Biochemist: The target is a phage tail assembly protein from Bacillaceae, or possibly one domain of it: MTQLEKTTNNTASTTTESNEKGIVKFNKPFSFDGETFTQVDVSGVENLTGQDLDDAENMLLRVNKPSMVPEMSMTYLFFLASKATGKPQEFFFQLPAKDSLKVKRTVTSFLNAAE

The starting binder is a nanobody, numbered sequentially along its chain: QVQLVESGGGLVQAGGSLRLSCAVSGRGFRIIVAGWFRQAPGKEREFVAGITWRGGSTYVADSAKGRFTISRDNAKNSVYLQMDSLKPEDTALYYCAALIIVRDDETGESEVDDYWGQGTQVTVSS

Here is the predicted structure of the unmutated complex.
């Protein structure tokens, strides 16, 4: 069970150690597509395959957007986050800037383990 | 620090050829994708060609298909643009660009960012 859904329990409860490094908690509740979120778990990036990485690289070059407002780094990293969470890429692009940057850093932290 | 240095630009007659080179230098980095963009005076910068680093897949803009070939040399961290059958419309400042993951040796943290060269001028006379 992913920890991407809104938590409603304010009492102390057992947390799973395996998901805490990939959990991005938002500063304020975030509404997307009629649903409200307080966090997103991007730890699934660690389990992406070489095919997923190839898909992300090819996606970047196929969009061919030299005048894009978002940086190539965010486009690449949010594609990986989208693959890992099942949320559309737009979810990540619509986050407030502070939370968006948290996602970027957290996704990136899983990539440098490849060596 | 990671740096991109272009070379190979110059003045050439229409129908001629040029080969652009881009060397990525630095420490603790890995290229994700790399490519070439160009900007003519008064125009927006446009994509010319790109290559994926893992798979080596290439993408070339319609205006350059059949005339330009992009390639890479993994051992030299270098990207090349072979430009054949050049036209006056190809006159522009050509930029190498890459998406690169870099590890900071001091902190151990990594960042993924866009890197751009200074540009090399290509001028095609009629």
């Amino acid at each position: 069970m992913t920890q991407l859904e809104k938590t409603t329990n304010n009492t102390a409860s057992t947390t799973t150690e395996s998901n805490e490094k990939g959990i991005v908690k938002f500063n304020k509740p975030f509404s997307f597509d009629g649903e409200t979120f307080t966090q997103v778990d991007v730890s699934g990036v660690e389990n992406l395959t070489g095919q997923d990485l190839d898909d992300a690289e090819n996606m970047l070059l196929r969009v061919n957007k030299p005048s894009m407002v978002p940086e190539m780094s965010m486009t690449y990293l949010f594609f990986l986050a989208s693959k890992a969470t099942g949320k559309p890429q737009e979810f990540f692009f619509q986050l407030p800037a502070k939370d968006s940057l948290k996602v970027k850093r957290t996704v990136t932290s899983f990539l440098n383990a490849a060596e | 620090q990671v740096q991109l240095v272009e070379s190979g630009g110059g003045l050439v007659q229409a129908g001629g050829s040029l080969r652009l080179s881009c060397a990525v230098s630095g420490r603790g980095f890995r290229i994700i994708v790399a490519g070439w963009f160009r900007q003519a005076p008064g125009k927006e910068r446009e994509f010319v060609a790109g290559i994926t680093w893992r798979g080596g897949s290439t993408y070339v803009a319609d205006s350059a298909k059949g005339r330009f070939t992009i390639s890479r040399d993994n051992a030299k961290n270098s990207v090349y643009l072979q430009m054949d059958s050049l036209k006056p419309e190809d006159t522009a400042l050509y930029y190498c660009a890459a998406l690169i993951i870099v590890r900071d040796d001091e902190t151990g943290e990594s960042e993924v960012d866009d890197y751009w060269g200074q540009g090399t001028q290509v001028t095609v006379s009629s």

How does it sit?

Structural biologist: Every structure and binding outcome here is computed by a predictive model, not measured. The binder's CDR2 lies along the target helix bearing D54, E57 and L61, with its R54 forming a salt bridge to D54. CDR1 meets the same helix, CDR3 covers the target's M72, S73, Y76, L77 and L111, and framework F47 rests on the target's P66. This design is our first reference, the best so far against which each variant is compared.

Biochemist: In CDR3, V112 rests against the target's S73 and L77. Where does V112L stand relative to the reference?

Structural biologist: Level with it in predicted binding. Leucine keeps both contacts and reaches the target's Y76, so there seems to be room for a larger hydrophobic residue, but little reward.

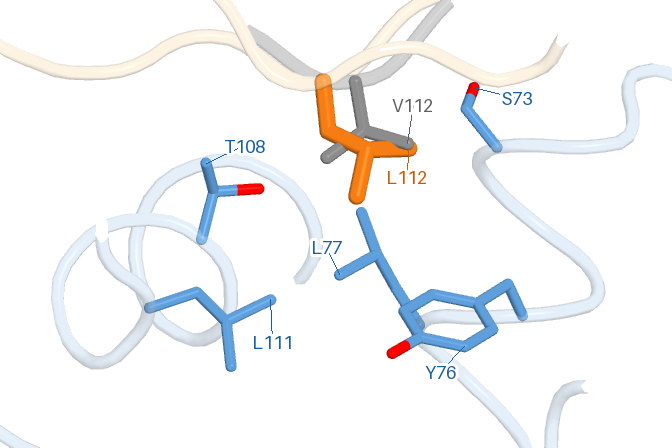
V112L near the target's S73, Y76 and L77, with the old side chain gray, the new one orange and target residues blue. Only one of the repeated predictions is pictured each time, with dashes for its possible hydrogen bonds; a bond that most other predictions lack is treated as absent in the text.

Biochemist: T52 in CDR2 sits against the target's E57, N58 and L61. Does T52E impair binding?

Structural biologist: Yes, the model has it impaired. Glutamate lands close to the target's D54 and E57, where like charges probably repel. The backbone hydrogen bonds from the binder's W53 and R54 to E57 disappear too.

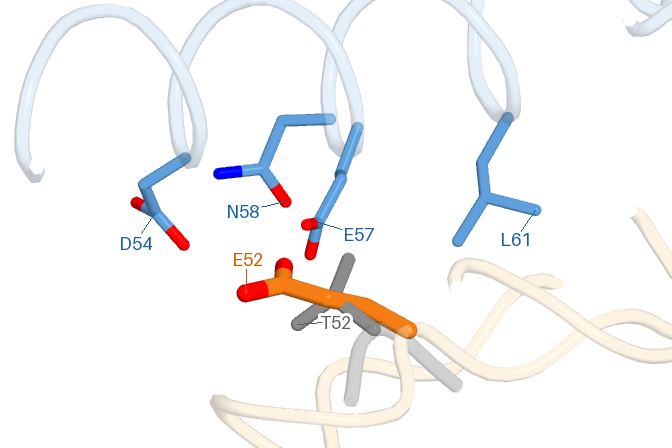
T52E with the target's D54, E57, N58 and L61.

Biochemist: S110 in CDR3 only grazes the target's T108. How does S110A fare?

Structural biologist: About equally, by prediction. Alanine brushes the target's T108 and L111, and the serine hydroxyl was apparently contributing little.

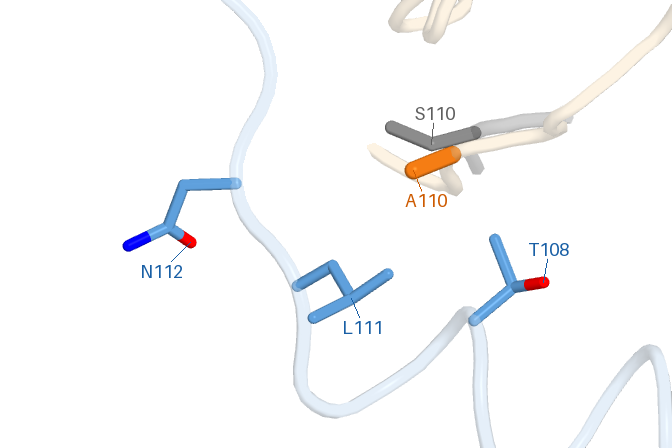
S110A beside the target's T108, L111 and N112.

Biochemist: Now S57R with L99K. S57 in CDR2 skims the target's N58 and L61, while L99 in CDR3 nestles against its M72, S73 and Y76. Is binding tightened or loosened?

Structural biologist: Greatly loosened in the prediction, which no longer places the binder with confidence. Putting a charge against methionine and tyrosine is a plausible cause, but the arginine could also be responsible.

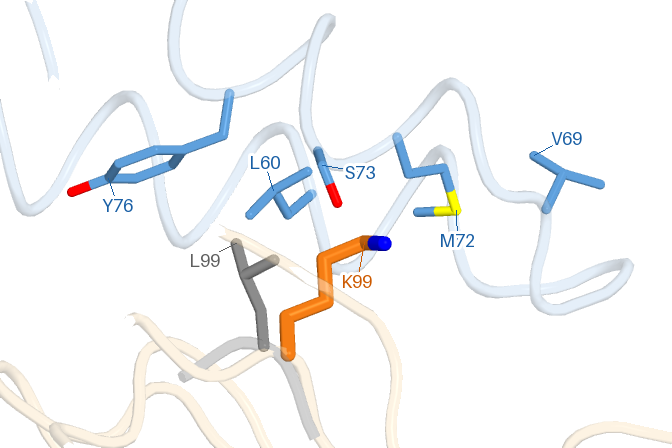
L99K with the target's M72, S73 and Y76.

Biochemist: G28 in CDR1 has no consistent contact. D114 in CDR3 lies against the target's M72 and hydrogen-bonds to the backbone there and at S73. Would G28E with D114L improve our hit?

Structural biologist: Yes, a predicted improvement, and this becomes the reference. L114 gives up those hydrogen bonds to settle on the target's M68 and V69, while E28 grazes the target's A113 and A114. Covering a hydrophobic loop with leucine may explain the gain, though the pair shares the credit.

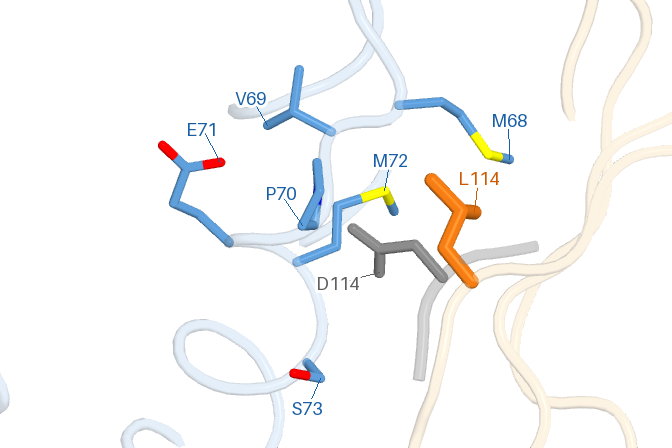
D114L beside the target's M68, V69, M72 and S73.

Biochemist: G35, at the end of CDR1, makes faint contact with the target's M68. Where does G35E stand?

Structural biologist: Far behind the reference, as modelled, with no reliable binding arrangement. Glycine may leave room that a bulky, charged side chain would crowd, either against that methionine or within the nanobody.

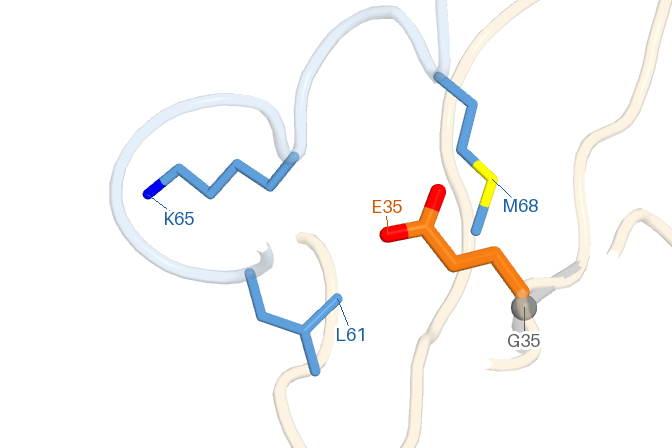
G35E laid onto the earlier design's pose, near the target's L61, K65 and M68.

Biochemist: V33 in CDR1 presses on the target's E57, L60 and L61, and Y59 in CDR2 currently has no stable partner. Does V33Q with Y59N impair binding?

Structural biologist: No, predicted binding is left intact. Q33 still meets both target leucines and hydrogen-bonds to the E57 backbone. N59 rests on the target's L61 and bonds to its backbone, while the binder's T52 loses touch with N58. The new bonds may only repay the cost of taking polar groups out of water. The reference stays.

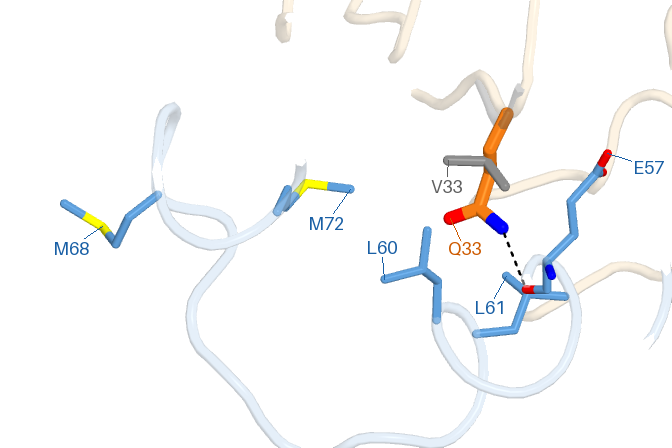
V33Q with the target's E57, L60 and L61.

Biochemist: S110 now lightly touches the target's T108, L111 and A113. How does S110K fare?

Structural biologist: Better, in the model, so it is carried forward. Lysine hydrogen-bonds to the target backbone at S109 and L111 and lies against S109 and A113. Elsewhere, the binder's Y59 gains a hydrogen bond to the target's N58. Lysine probably reaches backbone carbonyls at the helix end that serine and alanine are too short to engage.

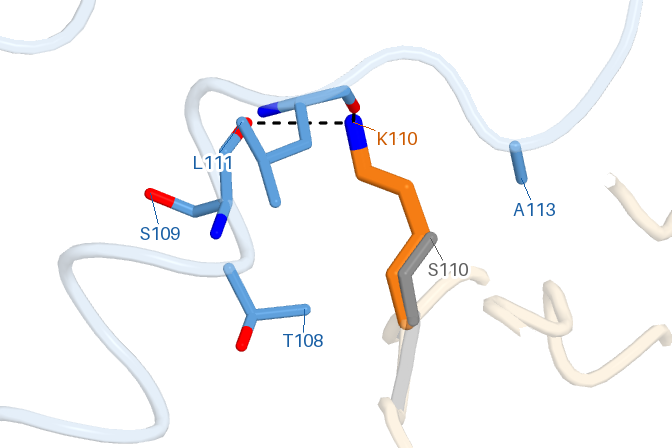
S110K with the target's T108, S109, L111 and A113.

Biochemist: G55 in CDR2 just brushes the target's D54 and E57. Does G55S tighten or loosen binding?

Structural biologist: Neither, going by the prediction. Serine adds only a glancing contact with the target's N58, probably too little to matter.

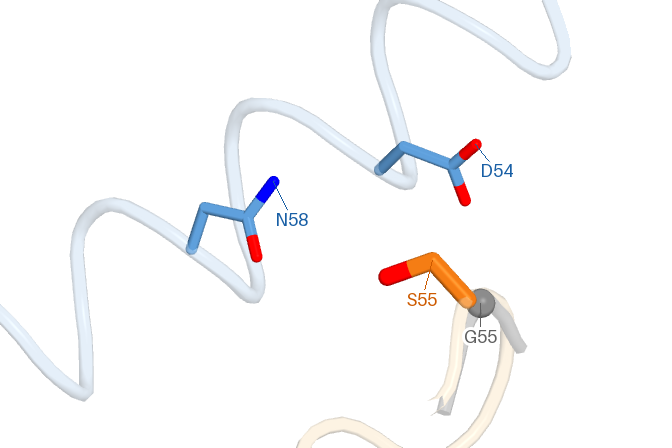
G55S near the target's D54 and N58.

Biochemist: E111 in CDR3 hardly meets the target's T108. Would E111Q be an improvement?

Structural biologist: No, it is computed to be a lateral change. Glutamine keeps the same faint contact, suggesting that the charge is unimportant here.

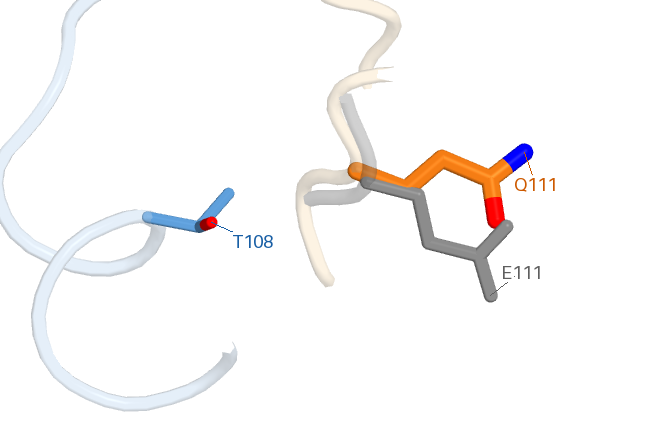
E111Q next to the target's T108.

Biochemist: Back to V33, against the target's E57, L60 and L61. Where does V33I stand?

Structural biologist: Level with the reference in the model. Isoleucine retains only L60, and the binder's Y59 loses its hydrogen bond to the target's N58 and its contact with R62. Those losses don't explain the even result.

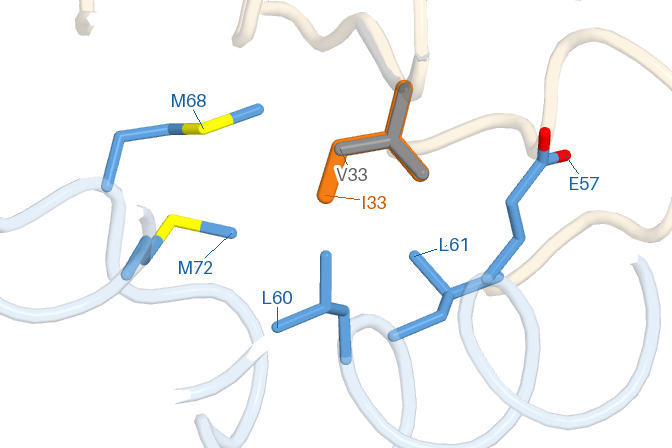
V33I with the target's E57, L60 and L61.

Biochemist: F29 in CDR1 skims the target's A113 and A114, and T52 sits on its E57, N58 and L61. Does F29Y with T52R impair binding?

Structural biologist: Yes, severely by prediction, and no dependable pose remains. Arginine might seem suited to the acidic helix, but both it and glutamate may be too long for threonine's place. The tyrosine's part can't be separated out.

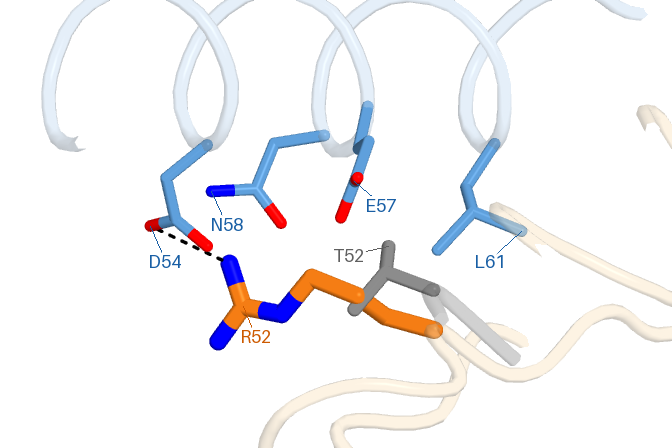
T52R with the target's D54, E57, N58 and L61.

Biochemist: Y59 now hydrogen-bonds to the target's N58 and leans on its L61 and R62. How does Y59V fare?

Structural biologist: About equally in computed binding. Valine keeps only L61, and the binder's V33 loses contact with that leucine. The tyrosine's extra interactions appear dispensable.

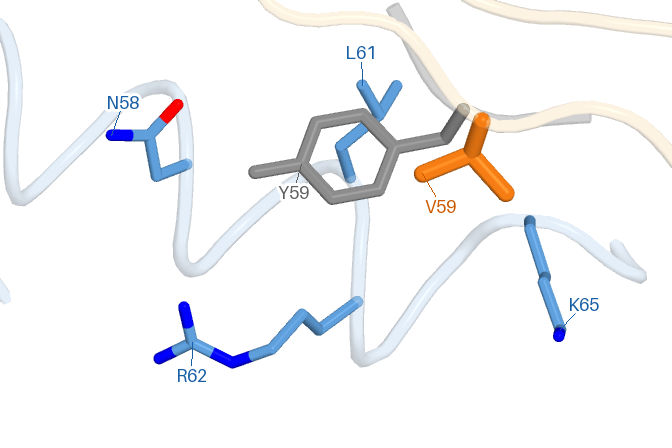
Y59V with the target's N58, L61 and R62.

Biochemist: D113 in CDR3 began with a salt bridge to the target's K104 and close to its E71, but has no lasting contact in the reference. Does D113G tighten or loosen binding?

Structural biologist: It is predicted to tighten it, giving a new reference. Glycine has no lasting contact either, and the binder's V112 loses a backbone hydrogen bond to the target's S73, so contacts don't account for the gain. Extra loop freedom or the removal of an unpaired charge might.

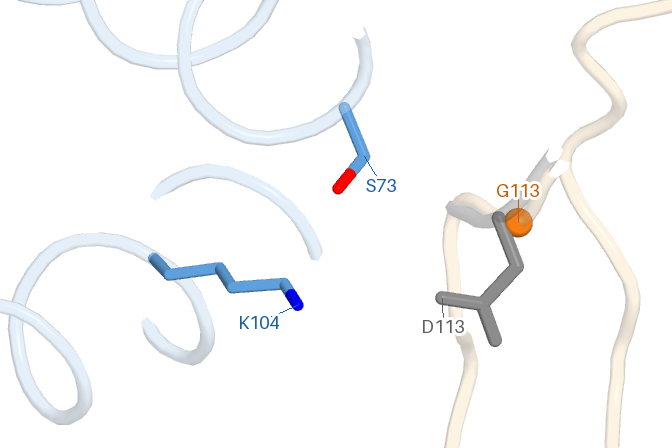
D113G near the target's S73 and K104.

Biochemist: V33 still touches the target's E57, L60 and L61. Would V33K improve our hit?

Structural biologist: No, a large predicted setback, with the binder's placement left uncertain. Isoleucine and, in a double substitution, glutamine were tolerated, so the likely trouble is a charge buried against the leucines, even with E57 nearby.

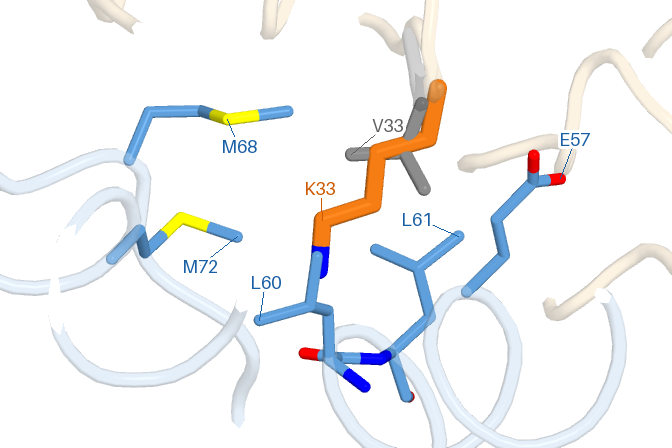
V33K laid onto the earlier design's pose, with the target's E57, L60 and L61.

Biochemist: I51 in CDR2 has only a glancing contact with the target's L61. Where does I51V stand?

Structural biologist: Level with the reference, as computed. Valine grazes the same residue, and the missing methyl group presumably did little at the interface.

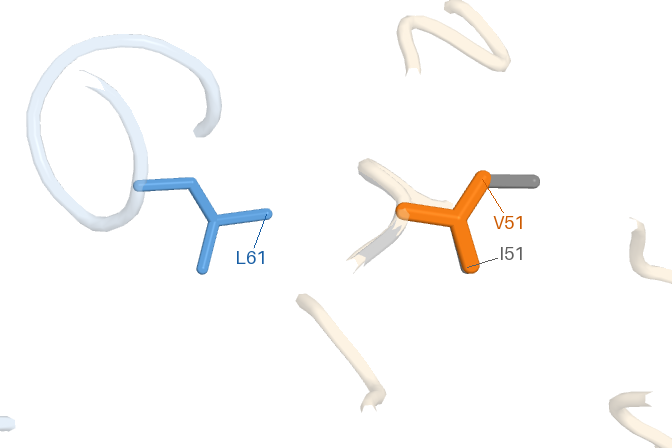
I51V near the target's L61.

Biochemist: K110 bonds to the target backbone at S109 and L111, and L114 covers the target's M68, V69 and P70. Does reverting both, K110S with L114D, impair binding?

Structural biologist: Yes, the predicted loss is large. Serine only brushes the target, and aspartate leaves the hydrophobic loop to bond with the target's M72 backbone. The binder's F29 and R30 also lose backbone hydrogen bonds to the target's A113. Small contact changes around framework and CDR2, some of them gains, don't make up for this. Both reversions probably contribute.

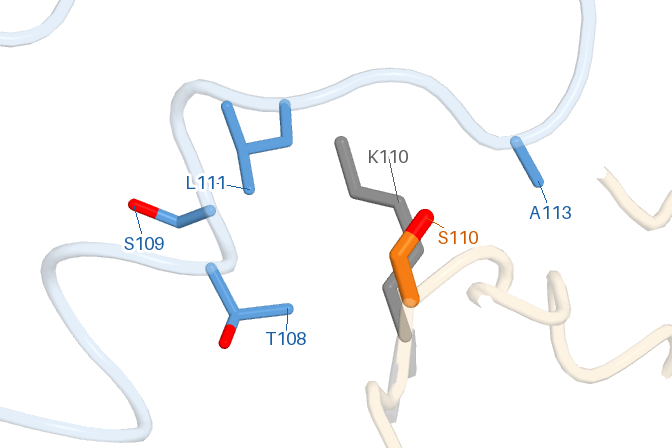
K110S with the target's T108, S109, L111 and A113.

Biochemist: What about K110S with V112I? The lysine has those same backbone bonds, and V112 rests on the target's S73 and L77. How does that fare?

Structural biologist: Worse, according to the model. Serine merely skims the target's T108 and N112, while isoleucine adds the target's Y76. Leucine made the same addition without penalty, so losing lysine is the likelier cause. The milder drop than with L114D also hints that L114 matters, although neither pair isolates it.

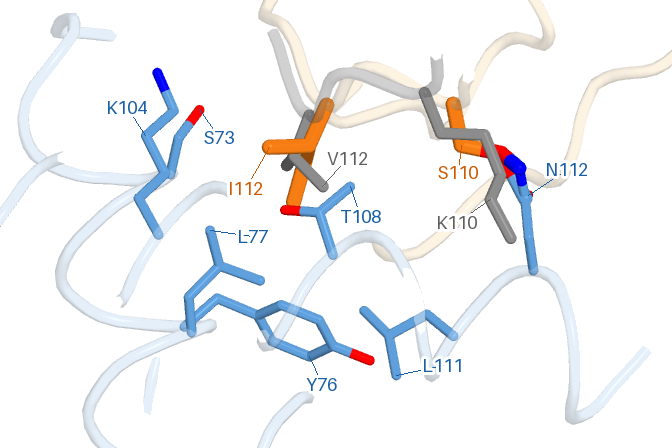
V112I and K110S with the target's S73, Y76, L77, T108 and N112.

Biochemist: Which design is best overall?

Structural biologist: The one carrying G28E, S110K, D113G and D114L. Its predicted binding is far better than the start's, and its interface is modelled with confidence: QVQLVESGGGLVQAGGSLRLSCAVSGREFRIIVAGWFRQAPGKEREFVAGITWRGGSTYVADSAKGRFTISRDNAKNSVYLQMDSLKPEDTALYYCAALIIVRDDETGEKEVGLYWGQGTQVTVSS

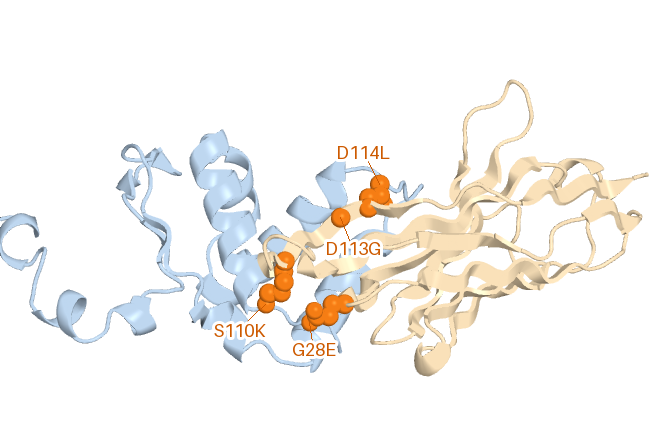
The whole final complex, with the target pale blue, the binder pale orange and side chains that differ from the start as orange spheres.

Biochemist: So what does this target want from a binder?

Structural biologist: The predictions favor hydrophobic cover across the middle of the site. The binder's L99 and V112 lie on the target helix running from M72 to L77, and L114 covers the target's M68 to P70, with the binder's F37, A97 and W116 also gathered around M68.

Polar contacts hold the edges. On the acidic helix, the binder's R54 pairs with the target's D54, and the backbone of its W53 and R54 bonds to the target's E57. At the target's C-terminal end, the predictions favor lysine at binder position 110, long enough to reach the backbone, while the binder's F29 and R30 bond backbone to backbone with A113.

They also favor an uncharged residue at binder position 33, the compact threonine at 52, and glycine at 35 and 113. Conservative substitutions at 51, 55, 111 and 112 seem to offer little, and 59 is tolerant. Avoid lysine at 33 and glutamate at 35 or 52, and be wary of arginine at 52 or 57 and lysine at 99, which appeared only in pairs. Here, long charged side chains are predicted to serve best at the rim, where they can find a partner without being buried.